# Side-chain edits in a minibinder against a DUF3717 domain-containing protein

The target is a DUF3717 domain-containing protein, and the sequence shown may represent one domain of it. Its site is a largely helical surface bordered by loops, where hydrophobic side chains lie alongside polar and charged ones.

Target sequence: MNQPDSSAPVPPDAVSIAEIEAAINVWRNRSPAPTGPDELLVLCAEARVLADVYGVMIVSCSTSVPRSSLTATQAAALLGART

Starting minibinder, 94 residues: QRYYPFLDGKVKIVLFVGKDKDGNPLLNLFVYKYDKETKKFILKEVLGVMSEKDVDAAIKLVKKYIKDEKIRNKAIDFLKKYLGKNFPRLKKLN

Predicted complex (target, then binder):
């Protein structure tokens, strides 16, 4: 058993920017195609709340955020991307 | 995964590379706009870029939100270059 701390892991109470990115892509791939000739692709509610977290991280140059800092909706969207 | 930011004052466009369900590259374009009342950048637009038609739509969004000519041209040039290098298979499928 040589599983030392696999190191720079994101602690269980933090969410990495990579995890947010992956979740946004999952929800984006689930989103319906545009329905009108000039309509942009619609981002579902789950992807929008995660994109808000992502935008804050980009602006603040953060690579992670505390899981406790997420709203219940953001946390649910993140969990739902895994299923 | 990589992202490419383009900032023009109170507007930030972020291009972010992802994958579709089959593992093919997918470019996401996010438009954020600074909101004085909340003092936060708020997501205004999202666009997935998988085909030439999507690139045209992305260019329209860049022109709609980016006022600085130099930053606007850089973002447009990136979009055109990205499509040519990263989606040749997707263009050929149609």
């Amino acid at each position: 058993m040589n599983q030392p701390d696999s190191s720079a892991p994101v602690p269980p109470d933090a969410v990495s920017i990579a995890e947010i990115e992956a979740a946004i892509n999952v929800w984006r791939n689930r989103s319906p195609a545009p329905t009108g000739p000039d309509e942009l692709l619609v981002l579902c509610a789950e992807a929008r709340v995660l994109a808000d977290v992502y935008g804050v991280m980009i602006v603040s140059c953060s690579t992670s955020v505390p899981r406790s800092s997420l709203t219940a909706t953001q946390a649910a969207a993140l969990l739902g991307a895994r299923t | 995964q990589r992202y490419y930011p383009f900032l023009d004052g109170k507007v930030k466009i972020v291009l972010f590379v992802g994958k579709d369900k089959d593992g093919n590259p997918l470019l996401n374009l996010f438009v954020y706009k600074y909101d004085k009342e909340t003092k936060k950048f708020i997501l205004k637009e999202v666009l997935g870029v998988m085909s030439e038609k999507d690139v045209d739509a992305a260019i329209k969004l860049v022109k709609k939100y980016i006022k600085d000519e130099k930053i606007r041209n850089k973002a447009i040039d990136f979009l055109k270059k990205y499509l040519g290098k990263n989606f040749p298979r997707l263009k050929k499928l149609n």

All structures and binding outcomes described here are computed, and none comes from an experiment. Each round edits the current lead, the best design so far, and is compared with it. The starting design has no reliably predicted position on the target.

## Round 1: K12G/F41I

K12G/F41I leaves predicted affinity essentially unchanged, and neither edit is kept. The binder loses a charged side chain from strand 2 and trades an aromatic ring for a branched aliphatic group on strand 4. Neither version docks convincingly, so there are no contacts to compare.

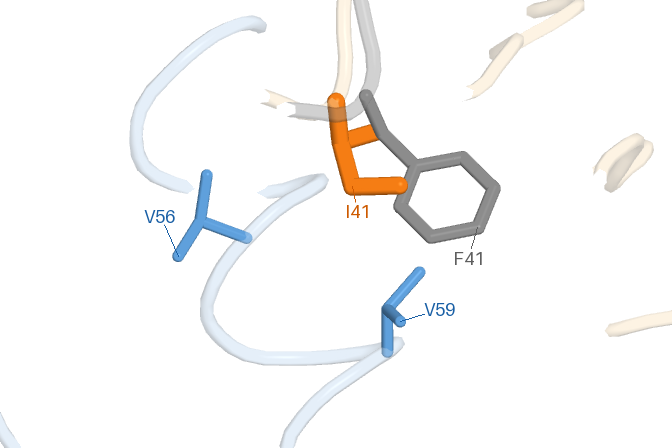
F41I near target Val56 and Val59, with the old binder laid onto the new pose, the old side chain in gray, the new one in orange and target residues in blue. In every panel, a dashed line is a polar contact in that particular model; the text counts only contacts that most of the models share.

## Round 2: F30W

Predicted affinity falls with F30W, so the starting design remains the current lead. The edit enlarges an aromatic side chain on binder strand 3. Placement is uncertain both before and after, and no contact accounts for the loss.

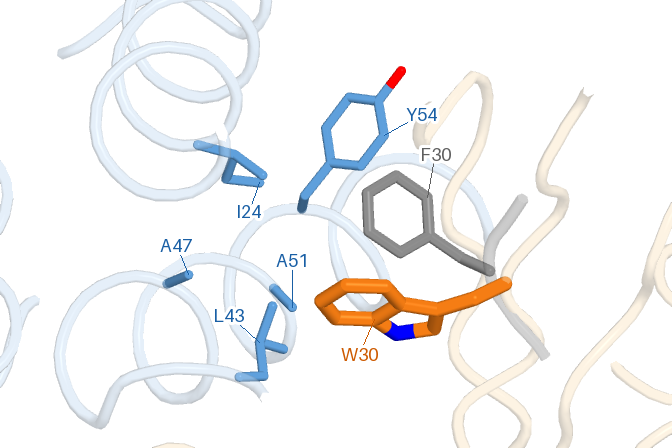
F30W with target Ile24, Leu43, Ala47, Ala51 and Tyr54.

## Round 3: A57K

With A57K, predicted affinity rises, and the variant becomes the current lead. The binder now adopts a well-defined pose, in which Lys57 on helix 1 hydrogen-bonds to the backbone of target Pro37. Lysine offers reach and a hydrogen-bond donor that alanine's side chain lacks, which may help tether the helix to this target loop.

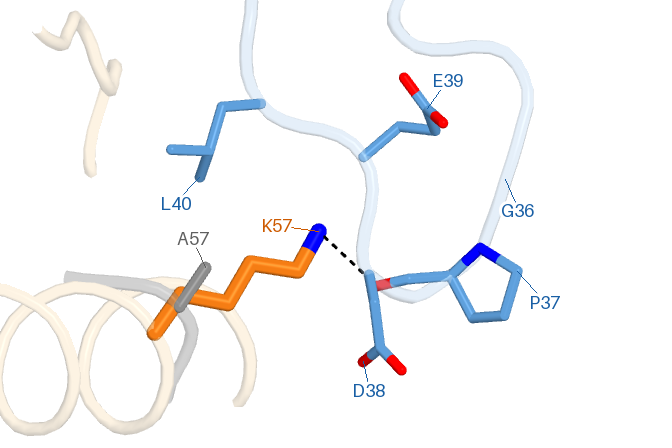
A57K beside the target stretch from Gly36 to Leu40.

## Round 4: G18M/Y32V

G18M/Y32V makes predicted affinity fall sharply and is discarded. In the current lead, binder Gly18 on strand 2 grazes target Asn25, while Tyr32 on strand 3 lies against target Gly55 and hydrogen-bonds to the backbone of target Ala51. The variant has no dependable pose. Valine cannot replace the tyrosine hydroxyl, and methionine may crowd Asn25, but the two effects cannot be separated.

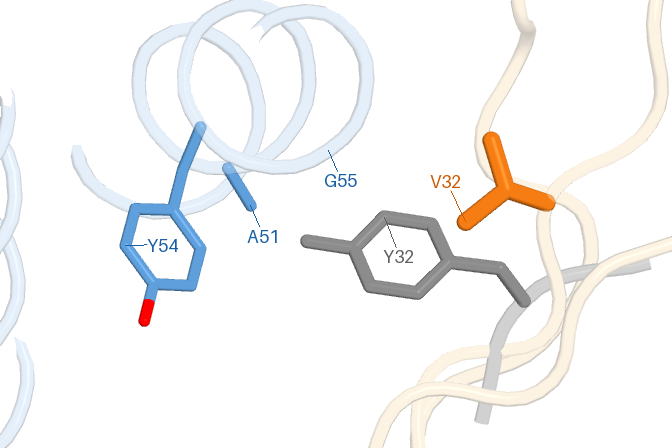
Y32V with target Ala51, Tyr54 and Gly55.

## Round 5: F16E/L26Y

A large fall in predicted affinity follows F16E/L26Y, and the current lead stands. Binder Phe16 on strand 2 rests against target Glu21 and Tyr54, and Leu26 on strand 3 against target Arg28. After the edits, the complex is no longer well defined. A carboxylate near Glu21 could be repelled, and tyrosine may fit poorly beside Arg28, so either edit could be responsible.

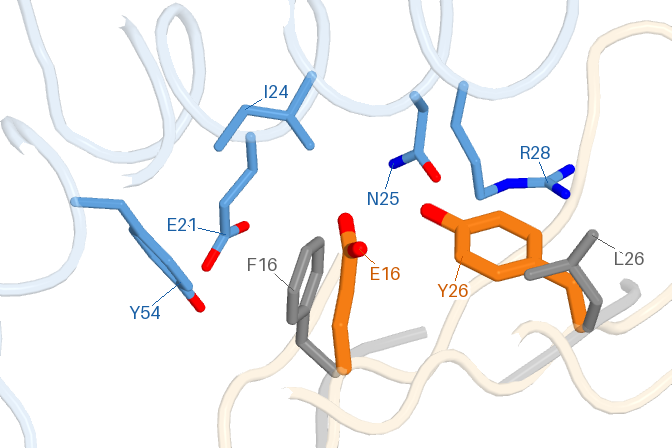
F16E/L26Y laid onto the earlier design's pose, with target Glu21, Ile24, Asn25, Arg28 and Tyr54.

## Round 6: V14I/D20T

Predicted affinity falls steeply with V14I/D20T, which is not retained. Both positions lie on binder strand 2, where Val14 meets target Ile58 and Asp20 brushes target Arg28 and Asn29. The edited binder cannot be placed reliably. Isoleucine may overfill a close hydrophobic fit, while threonine removes a negative charge near Arg28. This round does not distinguish the two.

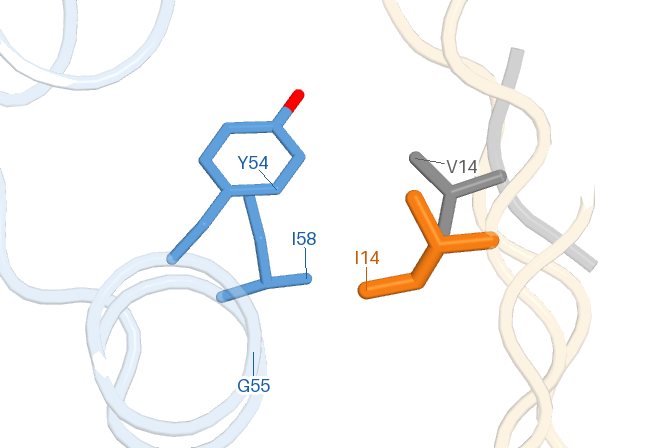
V14I with target Tyr54, Gly55 and Ile58.

## Round 7: L26K

L26K produces a large fall in predicted affinity, so the binder keeps Leu26. The leucine sits against target Arg28, whereas the lysine variant finds no clear binding position. Charge repulsion is a plausible cause. Tyrosine here was also part of an unfavorable pair in round 5, so the loss of leucine's aliphatic shape may matter too.

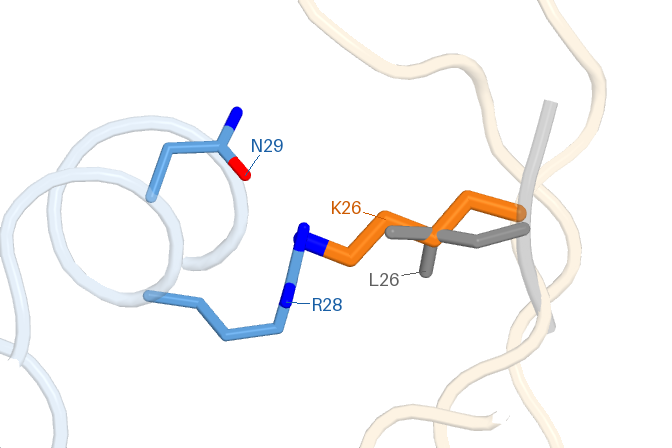
L26K laid onto the earlier design's pose, beside target Arg28 and Asn29.

## Round 8: E45M

Under E45M, predicted affinity falls, and the edit is dropped. On binder strand 4, both glutamate and methionine contact target Leu40, so a more hydrophobic side chain brings no evident benefit. Elsewhere, a backbone hydrogen bond from binder Leu43 to target Arg48 disappears, suggesting that the edit disturbs how the strand sits.

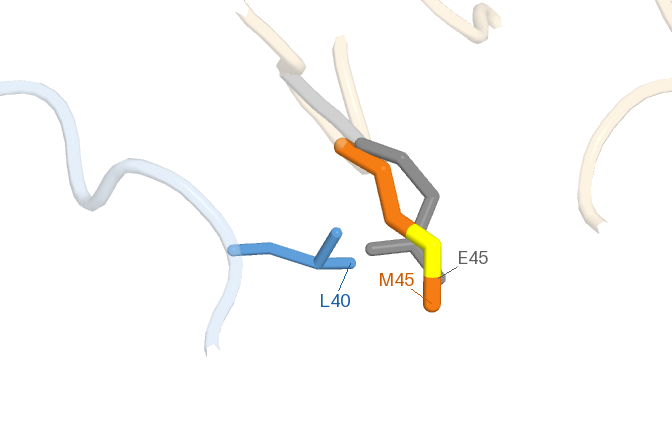
E45M beside target Leu40.

## Round 9: D20E

The edit D20E makes predicted affinity fall and is not carried forward. Binder Asp20 has only glancing contact with target Arg28 and Asn29, yet the pose becomes uncertain with glutamate. Because the charge is preserved, side-chain length or local backbone preference may matter, which would also fit the threonine variant in round 6.

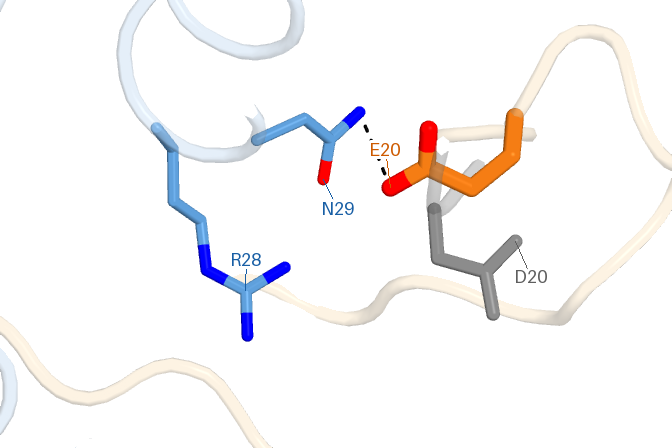
D20E with target Arg28 and Asn29.

## Round 10: F30M/Y32Q

With F30M/Y32Q, predicted affinity falls far below that of the current lead, which is retained. Binder Phe30 covers target Ile24, and binder Tyr32 engages target Ala51 and Gly55. With both rings gone from strand 3, no trustworthy pose remains. Flexible side chains probably substitute poorly for these flat surfaces, although neither edit is tested alone.

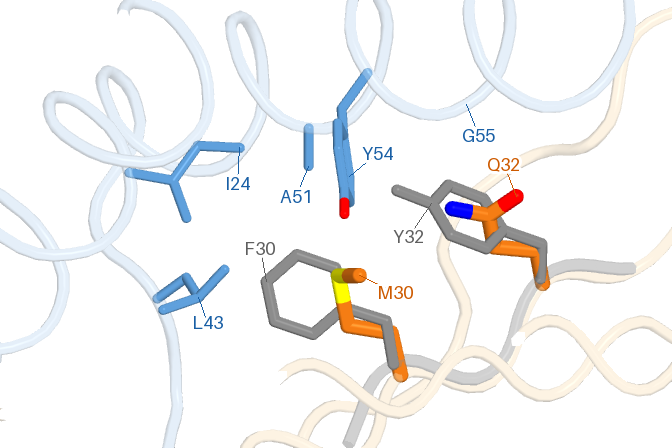
F30M/Y32Q laid onto the earlier design's pose, with target Ile24, Leu43, Ala51, Tyr54 and Gly55.

## Round 11: F16I/K81E

F16I/K81E brings a steep fall in predicted affinity and is set aside. Binder Phe16 contacts target Glu21 and Tyr54, whereas Lys81 on helix 2 has no persistent target partner. The variant's placement is unresolved. Loss of the ring is the likelier cause, consistent with round 5, but an indirect effect of the charge reversal cannot be excluded.

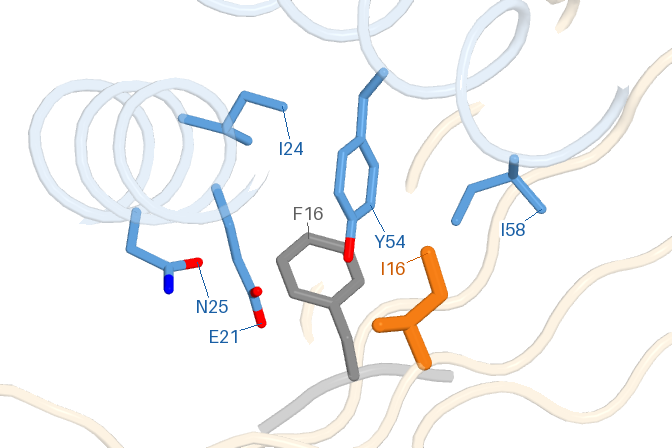
F16I among target Glu21, Ile24, Asn25, Tyr54 and Ile58.

## Round 12: Q1G/E45A

Predicted affinity falls substantially after Q1G/E45A, and both original residues stay. Binder Gln1, in the N-terminal loop, leans on target Gln3, and binder Glu45 on target Leu40. Shortening both leaves the binding mode undefined. The missing side-chain surface may explain this, though each edit's share is unknown.

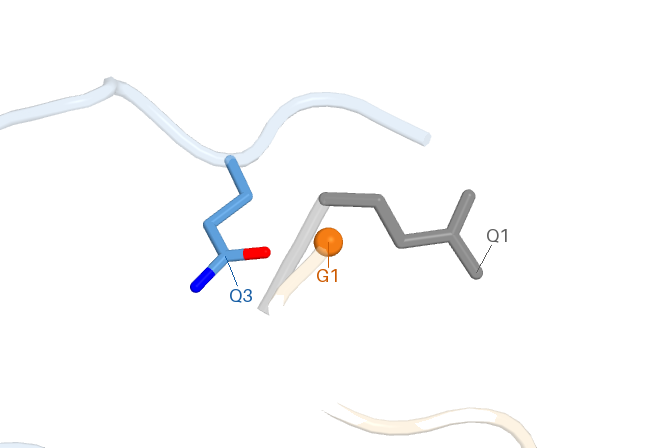
Q1G beside target Gln3.

## Round 13: V17R

V17R makes predicted affinity rise sharply and joins A57K in the current lead. On binder strand 2, Val17 only skims target Asn25, whereas Arg17 forms a backbone hydrogen bond to it. Because the bond uses the main chain, arginine may act indirectly by helping the strand settle against the target helix. The contacts do not fully explain so large a gain.

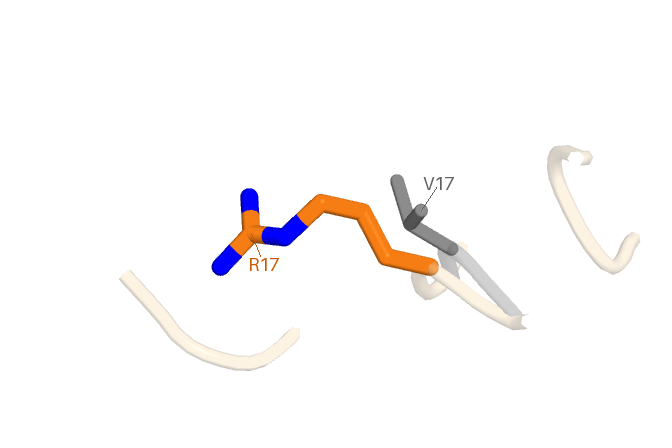
V17R, with no target residue close enough to be drawn.

## Round 14: K53Y

A fall in predicted affinity accompanies K53Y, so Lys53 is kept. This lysine on binder helix 1 has no consistent target contact, while tyrosine reaches target Pro37. However, binder Val46 loses its contact with target Leu41. The ring may shift the binder against this loop, gaining one contact at the cost of a more useful one.

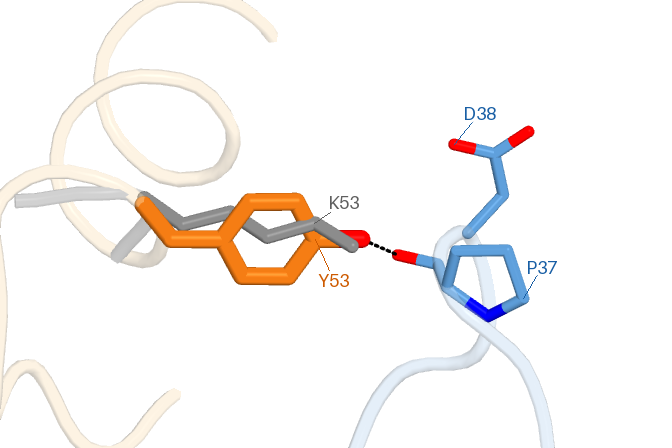
K53Y with target Pro37 and Asp38.

## Round 15: V14W

With V14W, predicted affinity falls sharply, and the edit is rejected. Binder Val14 fits against target Ile58, but the tryptophan variant has no credible docked arrangement. Together with the isoleucine variant in round 6, this suggests little room for a larger side chain, even a hydrophobic one.

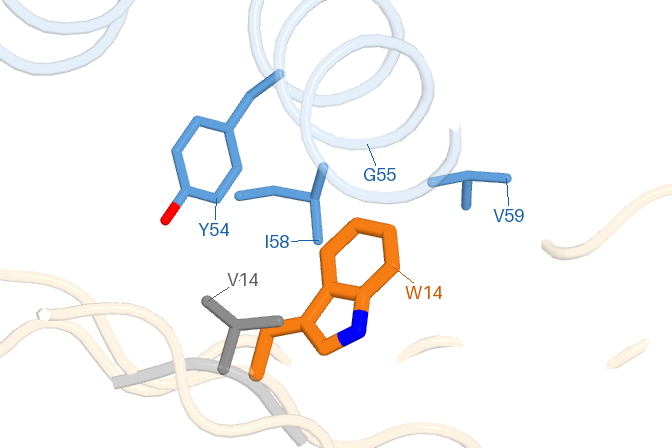
V14W with target Tyr54, Gly55, Ile58 and Val59.

## Round 16: F41E/G48A

Predicted affinity rises with F41E/G48A, and both edits enter the current lead. On binder strand 4, Glu41 lies against target Val59 as Phe41 did, and Ala48, like Gly48, makes only marginal contact with target Arg28. These unchanged contacts do not explain the gain. Glutamate may suit a partly exposed position and alanine may stiffen the strand, but neither can be credited alone.

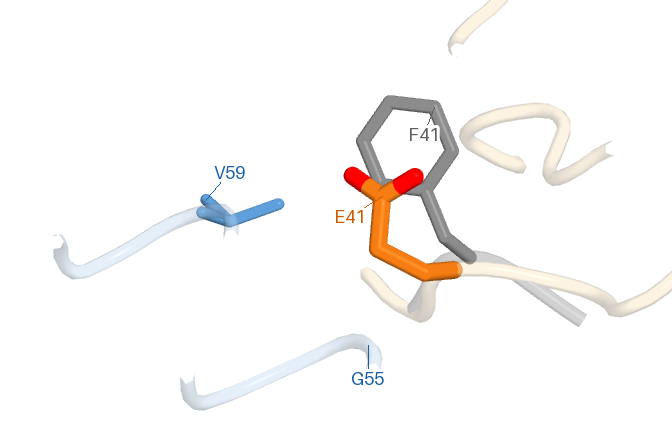
F41E with target Gly55 and Val59.

## The design carrying V17R/F41E/G48A/A57K

The best design overall carries V17R/F41E/G48A/A57K. Its predicted affinity is far above that of the starting design, and its interface is modelled with confidence.

Final sequence: QRYYPFLDGKVKIVLFRGKDKDGNPLLNLFVYKYDKETKKEILKEVLAVMSEKDVDKAIKLVKKYIKDEKIRNKAIDFLKKYLGKNFPRLKKLN

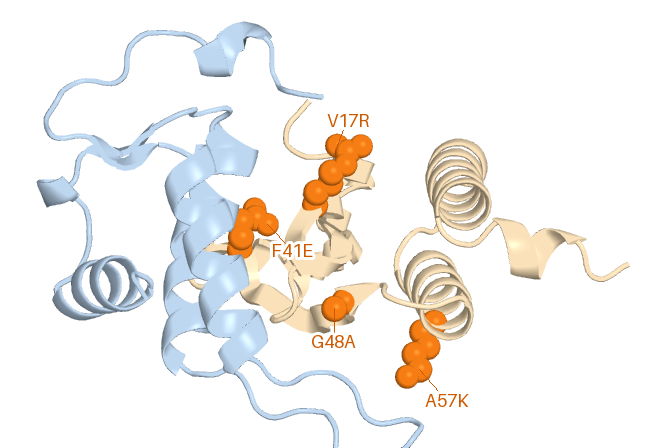
The whole final complex, with the target in pale blue, the binder in pale orange and the side chains changed by V17R/F41E/G48A/A57K as orange spheres.

## What the target wants from a binder

The predictions favor a sheet that presents aromatic rings to the target helices. Binder Phe16 meets target Glu21, Ile24 and Tyr54, and binder Phe30 meets target Ile24 and Ala51. Binder Tyr32 covers target Gly55 and hydrogen-bonds to the target backbone at Ala51 and Gly55. Beside these rings, modest aliphatic side chains are preferred, with Val14 against target Ile58 and Leu26 against target Arg28.

Polar contacts surround this core in the model. The backbone of binder Lys19 bonds to target Asn25, Arg28 and Asn29, and binder Asn28 also bonds to target Arg28. At the binder's N terminus, Arg2 forms a salt bridge with target Glu21, and Tyr3 contacts target Gln3, Ile17 and Ile58. These binder positions are not tested by any edit.

Along the target loop, the predictions favor a long donor, Lys57, reaching the backbone of target Pro37, with binder Glu45 against target Leu40 and binder Val46 against target Leu41 and Leu43. They also favor binder Arg17, probably for an indirect reason, and Glu41 with Ala48 as a pair.

On the binder, the predictions argue against extra bulk at positions 14 and 30, lysine at 26, glutamate at 20, methionine at 45 and tyrosine at 53. Removing the rings at 16, 30 or 32 also appears costly, although that evidence comes only from paired edits.